The target was protease synthase and sporulation negative regulatory protein PAI 1, from Bacteroidota.

Target sequence: MIVSFPHIETKQQITLLCEMASVIWKEAYRDLLSPAQIAYMLDLFFNPSVVDNQISEEHYVYHFITADGITAGFFGVQPRLKENSLFLSKIYLLQKFRGKGLFGQAMHKIIGIARENGLPVIRLQVNKNNTVAINAYIRSGFYIAGSDVFDIGSGYVMDDYIMEYVISR

Starting nanobody, numbered sequentially along the chain: QVQLAETGGGLVQPGGARTLSCAASESISRNYDLGWYRQAPGKPRELVAEIISYGRTFYGDSLKGRFTISRDNAANTVNLQMNNLAPEDTALYYCNAELISAYRDLNYWGQGTQVTVSS

All structures and binding effects here were computed, so experiments might show something different.

The first round put isoleucine in place of the binder's Tyr103, and the prediction read as a loss in affinity. This CDR3 tyrosine had rested against the target's Met41, Phe45, Phe150, Ile152 and Met158 and hydrogen-bonded to its Asp160. The variant could not be placed reliably, perhaps because isoleucine lacks both the ring and the hydroxyl. The starting design remained the incumbent.

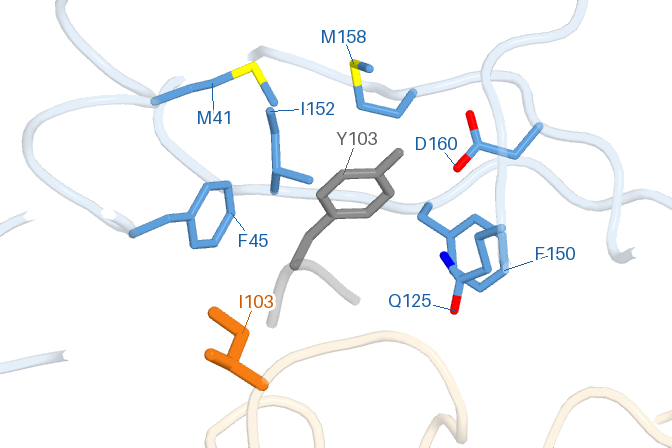
Isoleucine in place of Tyr103, overlaid on the earlier pose near target Phe45, Phe150 and Asp160, with the old side chain gray, the new orange and target residues blue. The close-ups each come from a single predicted structure, whose polar contacts are dashed; the discussion ignores those that don't recur across predictions.

Next came leucine in place of Ser53, in CDR2. According to the prediction, this variant bound better than the incumbent. Serine had only grazed the target's Glu83, whereas leucine lay against both Glu83 and Arg123, plausibly covering the nonpolar stems of these charged side chains. The binder's Tyr54 also shifted from target Arg123 to a hydrogen bond with Glu164. Leucine was kept.

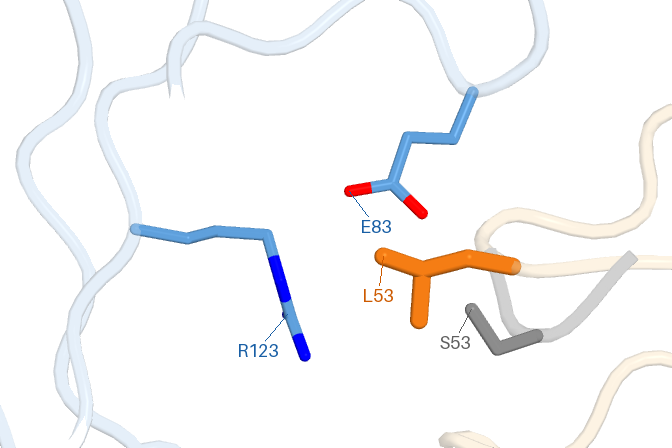
Leucine in place of Ser53, beside target Glu83 and Arg123.

Versus the incumbent, a variant with threonine in place of Ile52 was predicted to be the stronger binder. Both residues touched the target's Lys82 and Glu83, though a smaller, polar side chain may suit that charged loop better. Hydrogen bonds from CDR1 rearranged, and the binder's Asp33 gained a salt bridge to target Lys82. Threonine was carried forward.

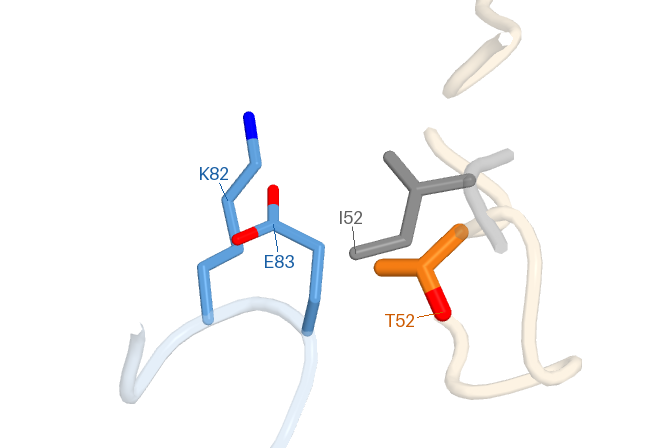
Threonine in place of Ile52, beside target Lys82 and Glu83.

With arginine in place of Glu50, valine in place of Leu99 and methionine in place of Ala102, predicted binding was greatly reduced. Glu50 had formed a salt bridge with target Lys82, Leu99 had touched target Phe150, and Ala102 had sat against target Phe87. No dependable pose emerged. Charge repulsion or crowding could be responsible, but the mutations were not separated, and all were dropped.

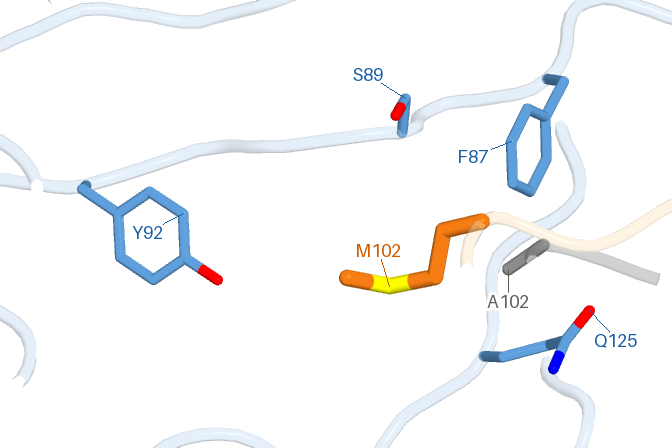
Methionine in place of Ala102, near target Phe87, Ser89, Tyr92 and Gln125.

Taken on its own, leucine in place of Tyr54 appeared to disfavor binding in the model. Tyrosine had touched the target's Glu83, Val121 and Glu164, hydrogen-bonding to the last. Leucine retained only Val121, suggesting that this site rewarded reach and a polar tip. Tyrosine stayed.

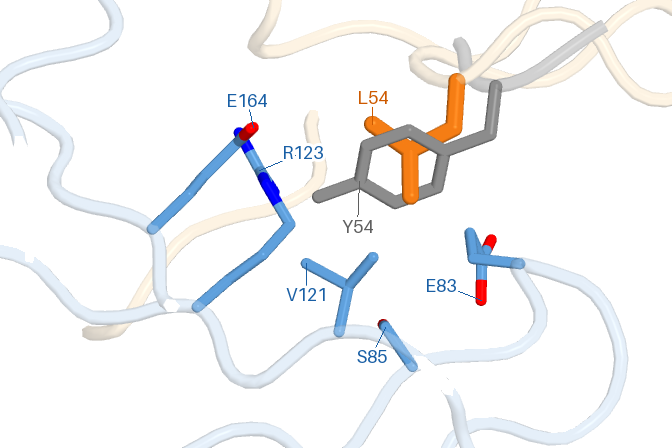
Leucine in place of Tyr54, near target Glu83, Val121 and Glu164.

There was reason to expect much weaker binding with aspartate in place of Tyr54, glutamine in place of Ala102 and methionine in place of Tyr103. The complex became uncertain. The tyrosine hydroxyls that had bonded to target Glu164 and Asp160 were gone, and aspartate brought negative charge to an acidic patch. No single mutation could be blamed, and the incumbent stood.

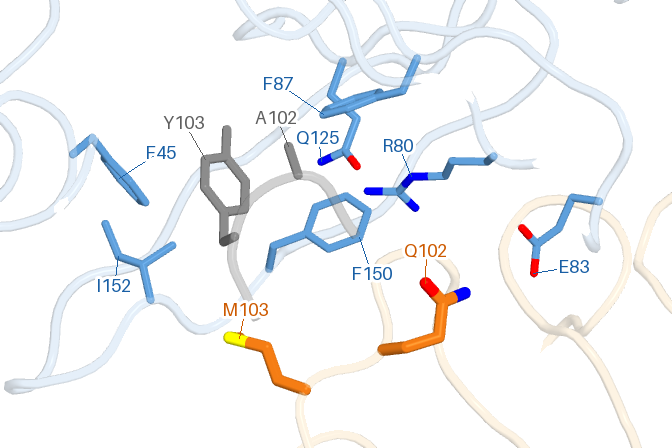
Methionine in place of Tyr103 and glutamine in place of Ala102, overlaid on the earlier pose near target Phe45, Phe87 and Gln125.

For methionine in place of Leu53, the prediction pointed to a large loss in affinity. Leucine had leaned on the target's Arg123, while the methionine variant found no trustworthy pose. Leucine's branched shape may have mattered, but the contacts did not explain so large an effect. Leucine was retained.

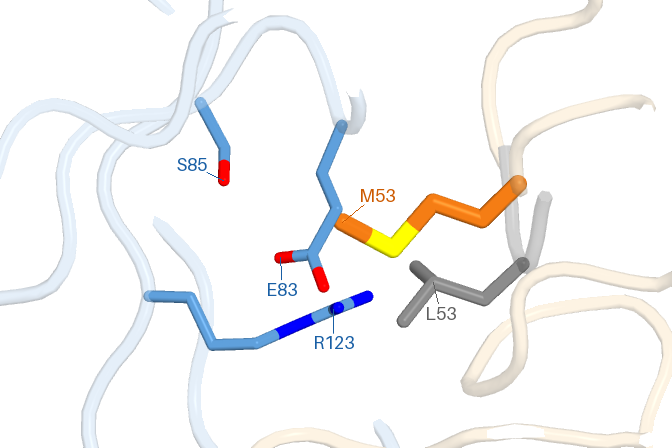
Methionine in place of Leu53, near target Glu83, Ser85 and Arg123.

According to the prediction, asparagine in place of Asp33 gave better binding than the incumbent. This CDR1 aspartate had paired with the target's Lys82 but also sat close to its negatively charged Glu83. Asparagine gave up the salt bridge and hydrogen-bonded to Glu83. Turning repulsion into a hydrogen bond apparently outweighed the lost charge pair, and the variant became the incumbent.

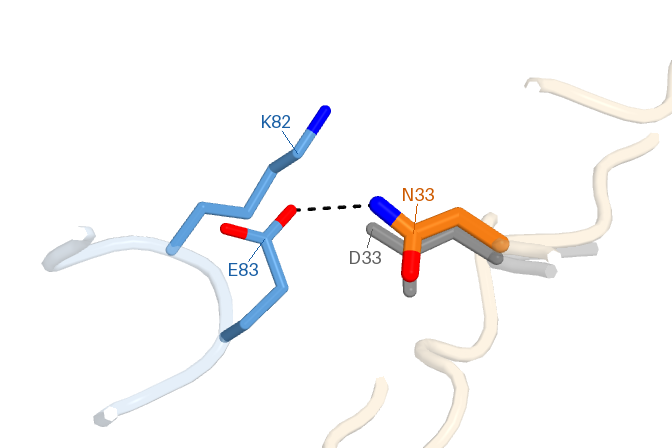
Asparagine in place of Asp33, beside target Lys82 and Glu83.

Versus the incumbent, a variant with serine in place of Asn31 was predicted to be about an equally good binder. Either side chain hydrogen-bonded to the target's Asp148, so the two seemed interchangeable here. The incumbent was unchanged.

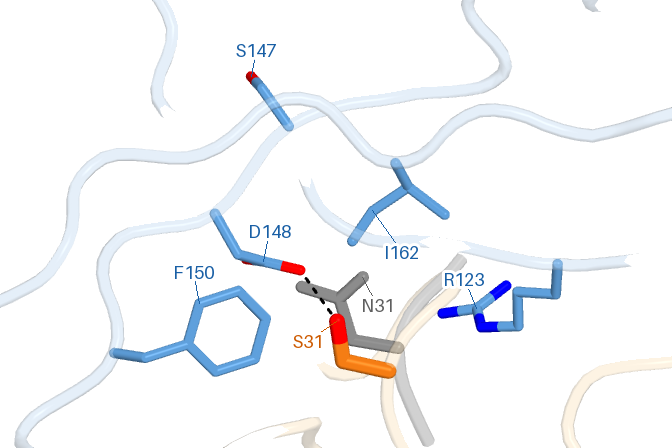
Serine in place of Asn31, near target Arg123, Asp148 and Phe150.

With leucine in place of Arg30, serine in place of Asn31 and glycine in place of Arg104, binding was predicted to be enhanced. Leucine preserved the backbone hydrogen bond to target Arg123 and extended the contact with target Ala145 to Gly146. Serine now only brushed target Asp148, and glycine surrendered arginine's salt bridge to target Asp151 and contact with Ile152.

Serine alone had been neutral, which hinted that the gain came from the other mutations or the combination. Removing a positive charge near target Arg123 might have helped, but the contacts gave no clear explanation. All three mutations were carried forward.

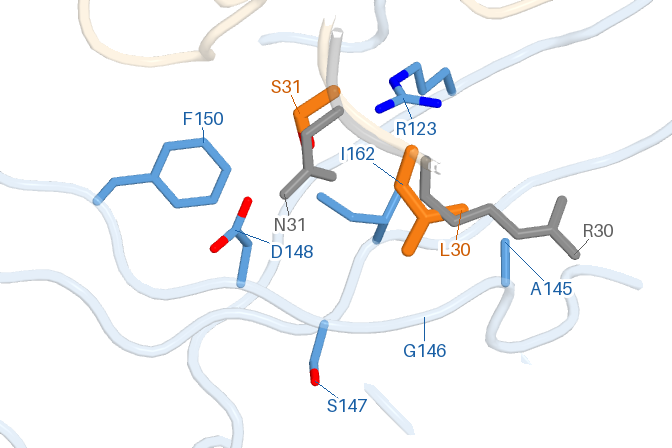
Leucine in place of Arg30 and serine in place of Asn31, near target Arg123, Ala145, Gly146 and Asp148.

Taken alone, histidine in place of Tyr54 appeared to disfavor modelled binding. Tyrosine by now lay against the target's Glu83, Ser85 and Glu164 and hydrogen-bonded to Arg123 and Glu164. Histidine kept the Glu164 bond and added one to the Glu83 backbone, but lost the packing and the Arg123 bond. Together with the leucine result, this suggested that the site wanted both a large ring and a polar tip. Tyrosine stayed.

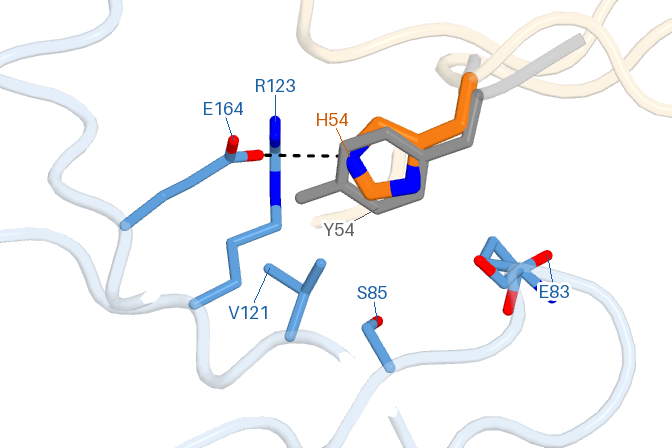
Histidine in place of Tyr54, near target Glu83, Ser85, Arg123 and Glu164.

Much weaker binding was to be expected with histidine in place of Thr52, histidine in place of Arg56 and isoleucine in place of Tyr103. Thr52 had touched the target's Lys82 and Glu83, and Arg56 had hydrogen-bonded to the target backbone at Leu81 and Lys82. The variant had no reliable placement and was discarded. Isoleucine at 103 had already been unfavorable alone, but the histidines' share was unknown.

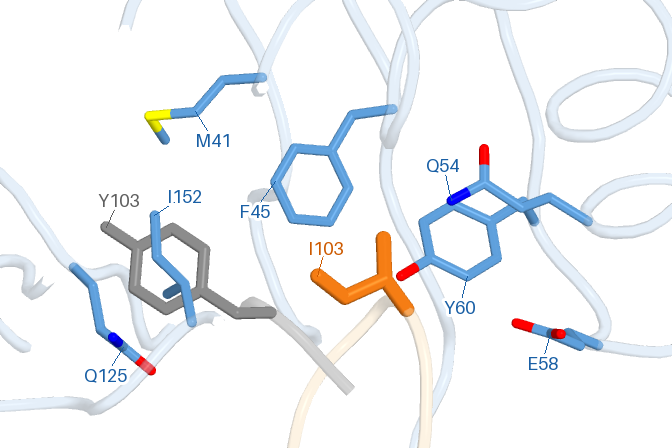
Isoleucine in place of Tyr103, overlaid on the earlier pose near target Met41, Phe45 and Ile152.

Arginine in place of Ser31 read as a probable loss in predicted affinity. Where serine had made only glancing contact, arginine formed a salt bridge with target Asp148. However, the binder's Leu53 lost touch with target Glu83 and Arg123, its Leu30 left target Gly146, and its Glu26 came near the like-charged Asp148. The new charge pair seemed to cost more than it returned, so serine stayed.

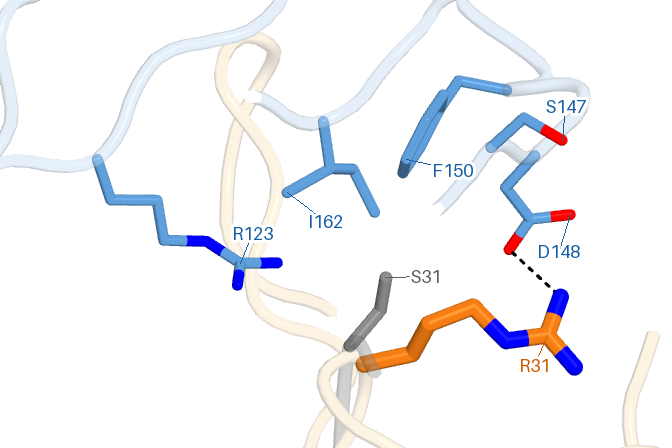
Arginine in place of Ser31, near target Arg123, Asp148 and Phe150.

According to the prediction, a variant with isoleucine in place of Thr52, histidine in place of Tyr54 and asparagine in place of Tyr103 bound far worse than the incumbent. Its pose was unresolved. The first two residues had each fared less well before, and asparagine was probably too small and polar for the hydrophobic site around target Phe45. Their contributions could not be separated, and none was kept.

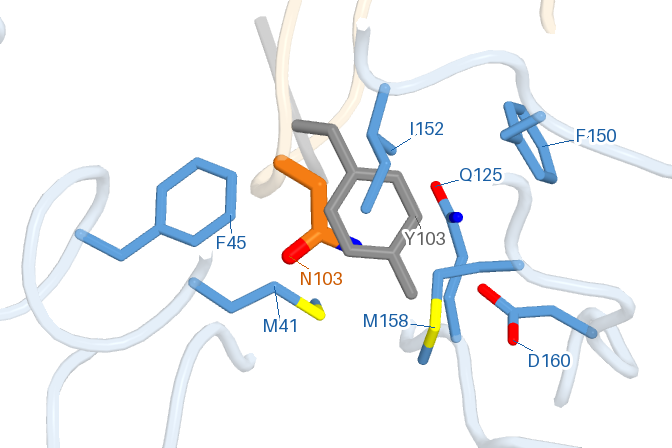
Asparagine in place of Tyr103, overlaid on the earlier pose near target Phe45, Phe150 and Asp160.

Versus the incumbent, a variant with valine in place of Leu53, alanine in place of Phe58 and alanine in place of Ser101 was predicted to be a far weaker binder. Valine scarcely reached target Glu83 and Arg123, and alanine at 58 lost the ring's contact with target Lys82. Alanine at 101 still touched target Phe150, making the shortened CDR2 side chains the likelier, though unproven, cause. The incumbent held.

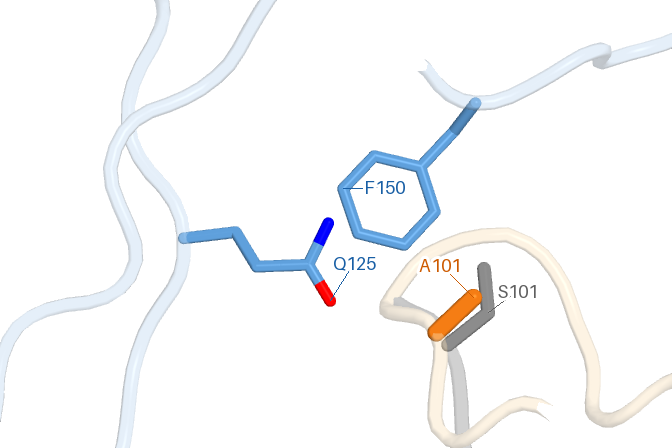
Alanine in place of Ser101, near target Gln125 and Phe150.

The best design overall came from the tenth round and carried Leu30, Ser31, Asn33, Thr52, Leu53 and Gly104. It had a confidently modelled interface and was predicted to bind far better than the starting nanobody.

Final sequence: QVQLAETGGGLVQPGGARTLSCAASESISLSYNLGWYRQAPGKPRELVAEITLYGRTFYGDSLKGRFTISRDNAANTVNLQMNNLAPEDTALYYCNAELISAYGDLNYWGQGTQVTVSS

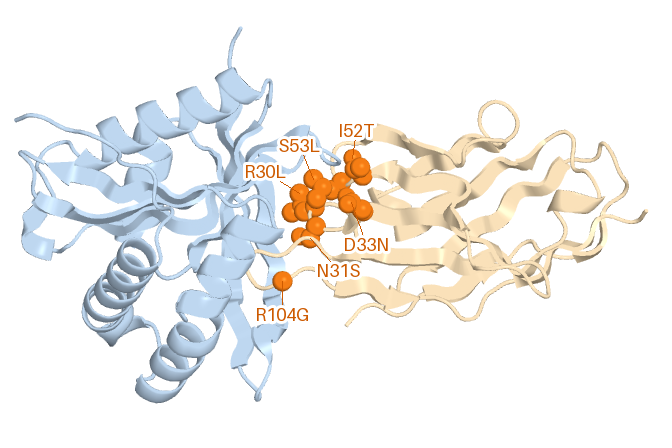
The final complex, with the target pale blue, the binder pale orange and side chains that differ from the start as orange spheres.

For this target, the predictions favored tyrosine at binder position 103, filling the hydrophobic site around target Phe45 and Phe150 while bonding to Asp160. They also favored tyrosine at 54, linking target Arg123 and Glu164. Around the target's Lys82 and Glu83, they preferred neutral, polar asparagine at 33, small threonine at 52 and leucine at 53. The binder's Glu50, Arg56, Phe58 and Ala102 also carried the interface, and its Leu30 lay against target Ala145, though none of these positions was tested alone.

The predictions argued against replacing either tyrosine, swapping Leu53 for serine or methionine, or leaving an acid at 33 beside target Glu83. At binder position 31 they favored a small polar residue over arginine, whose salt bridge came with lost packing elsewhere.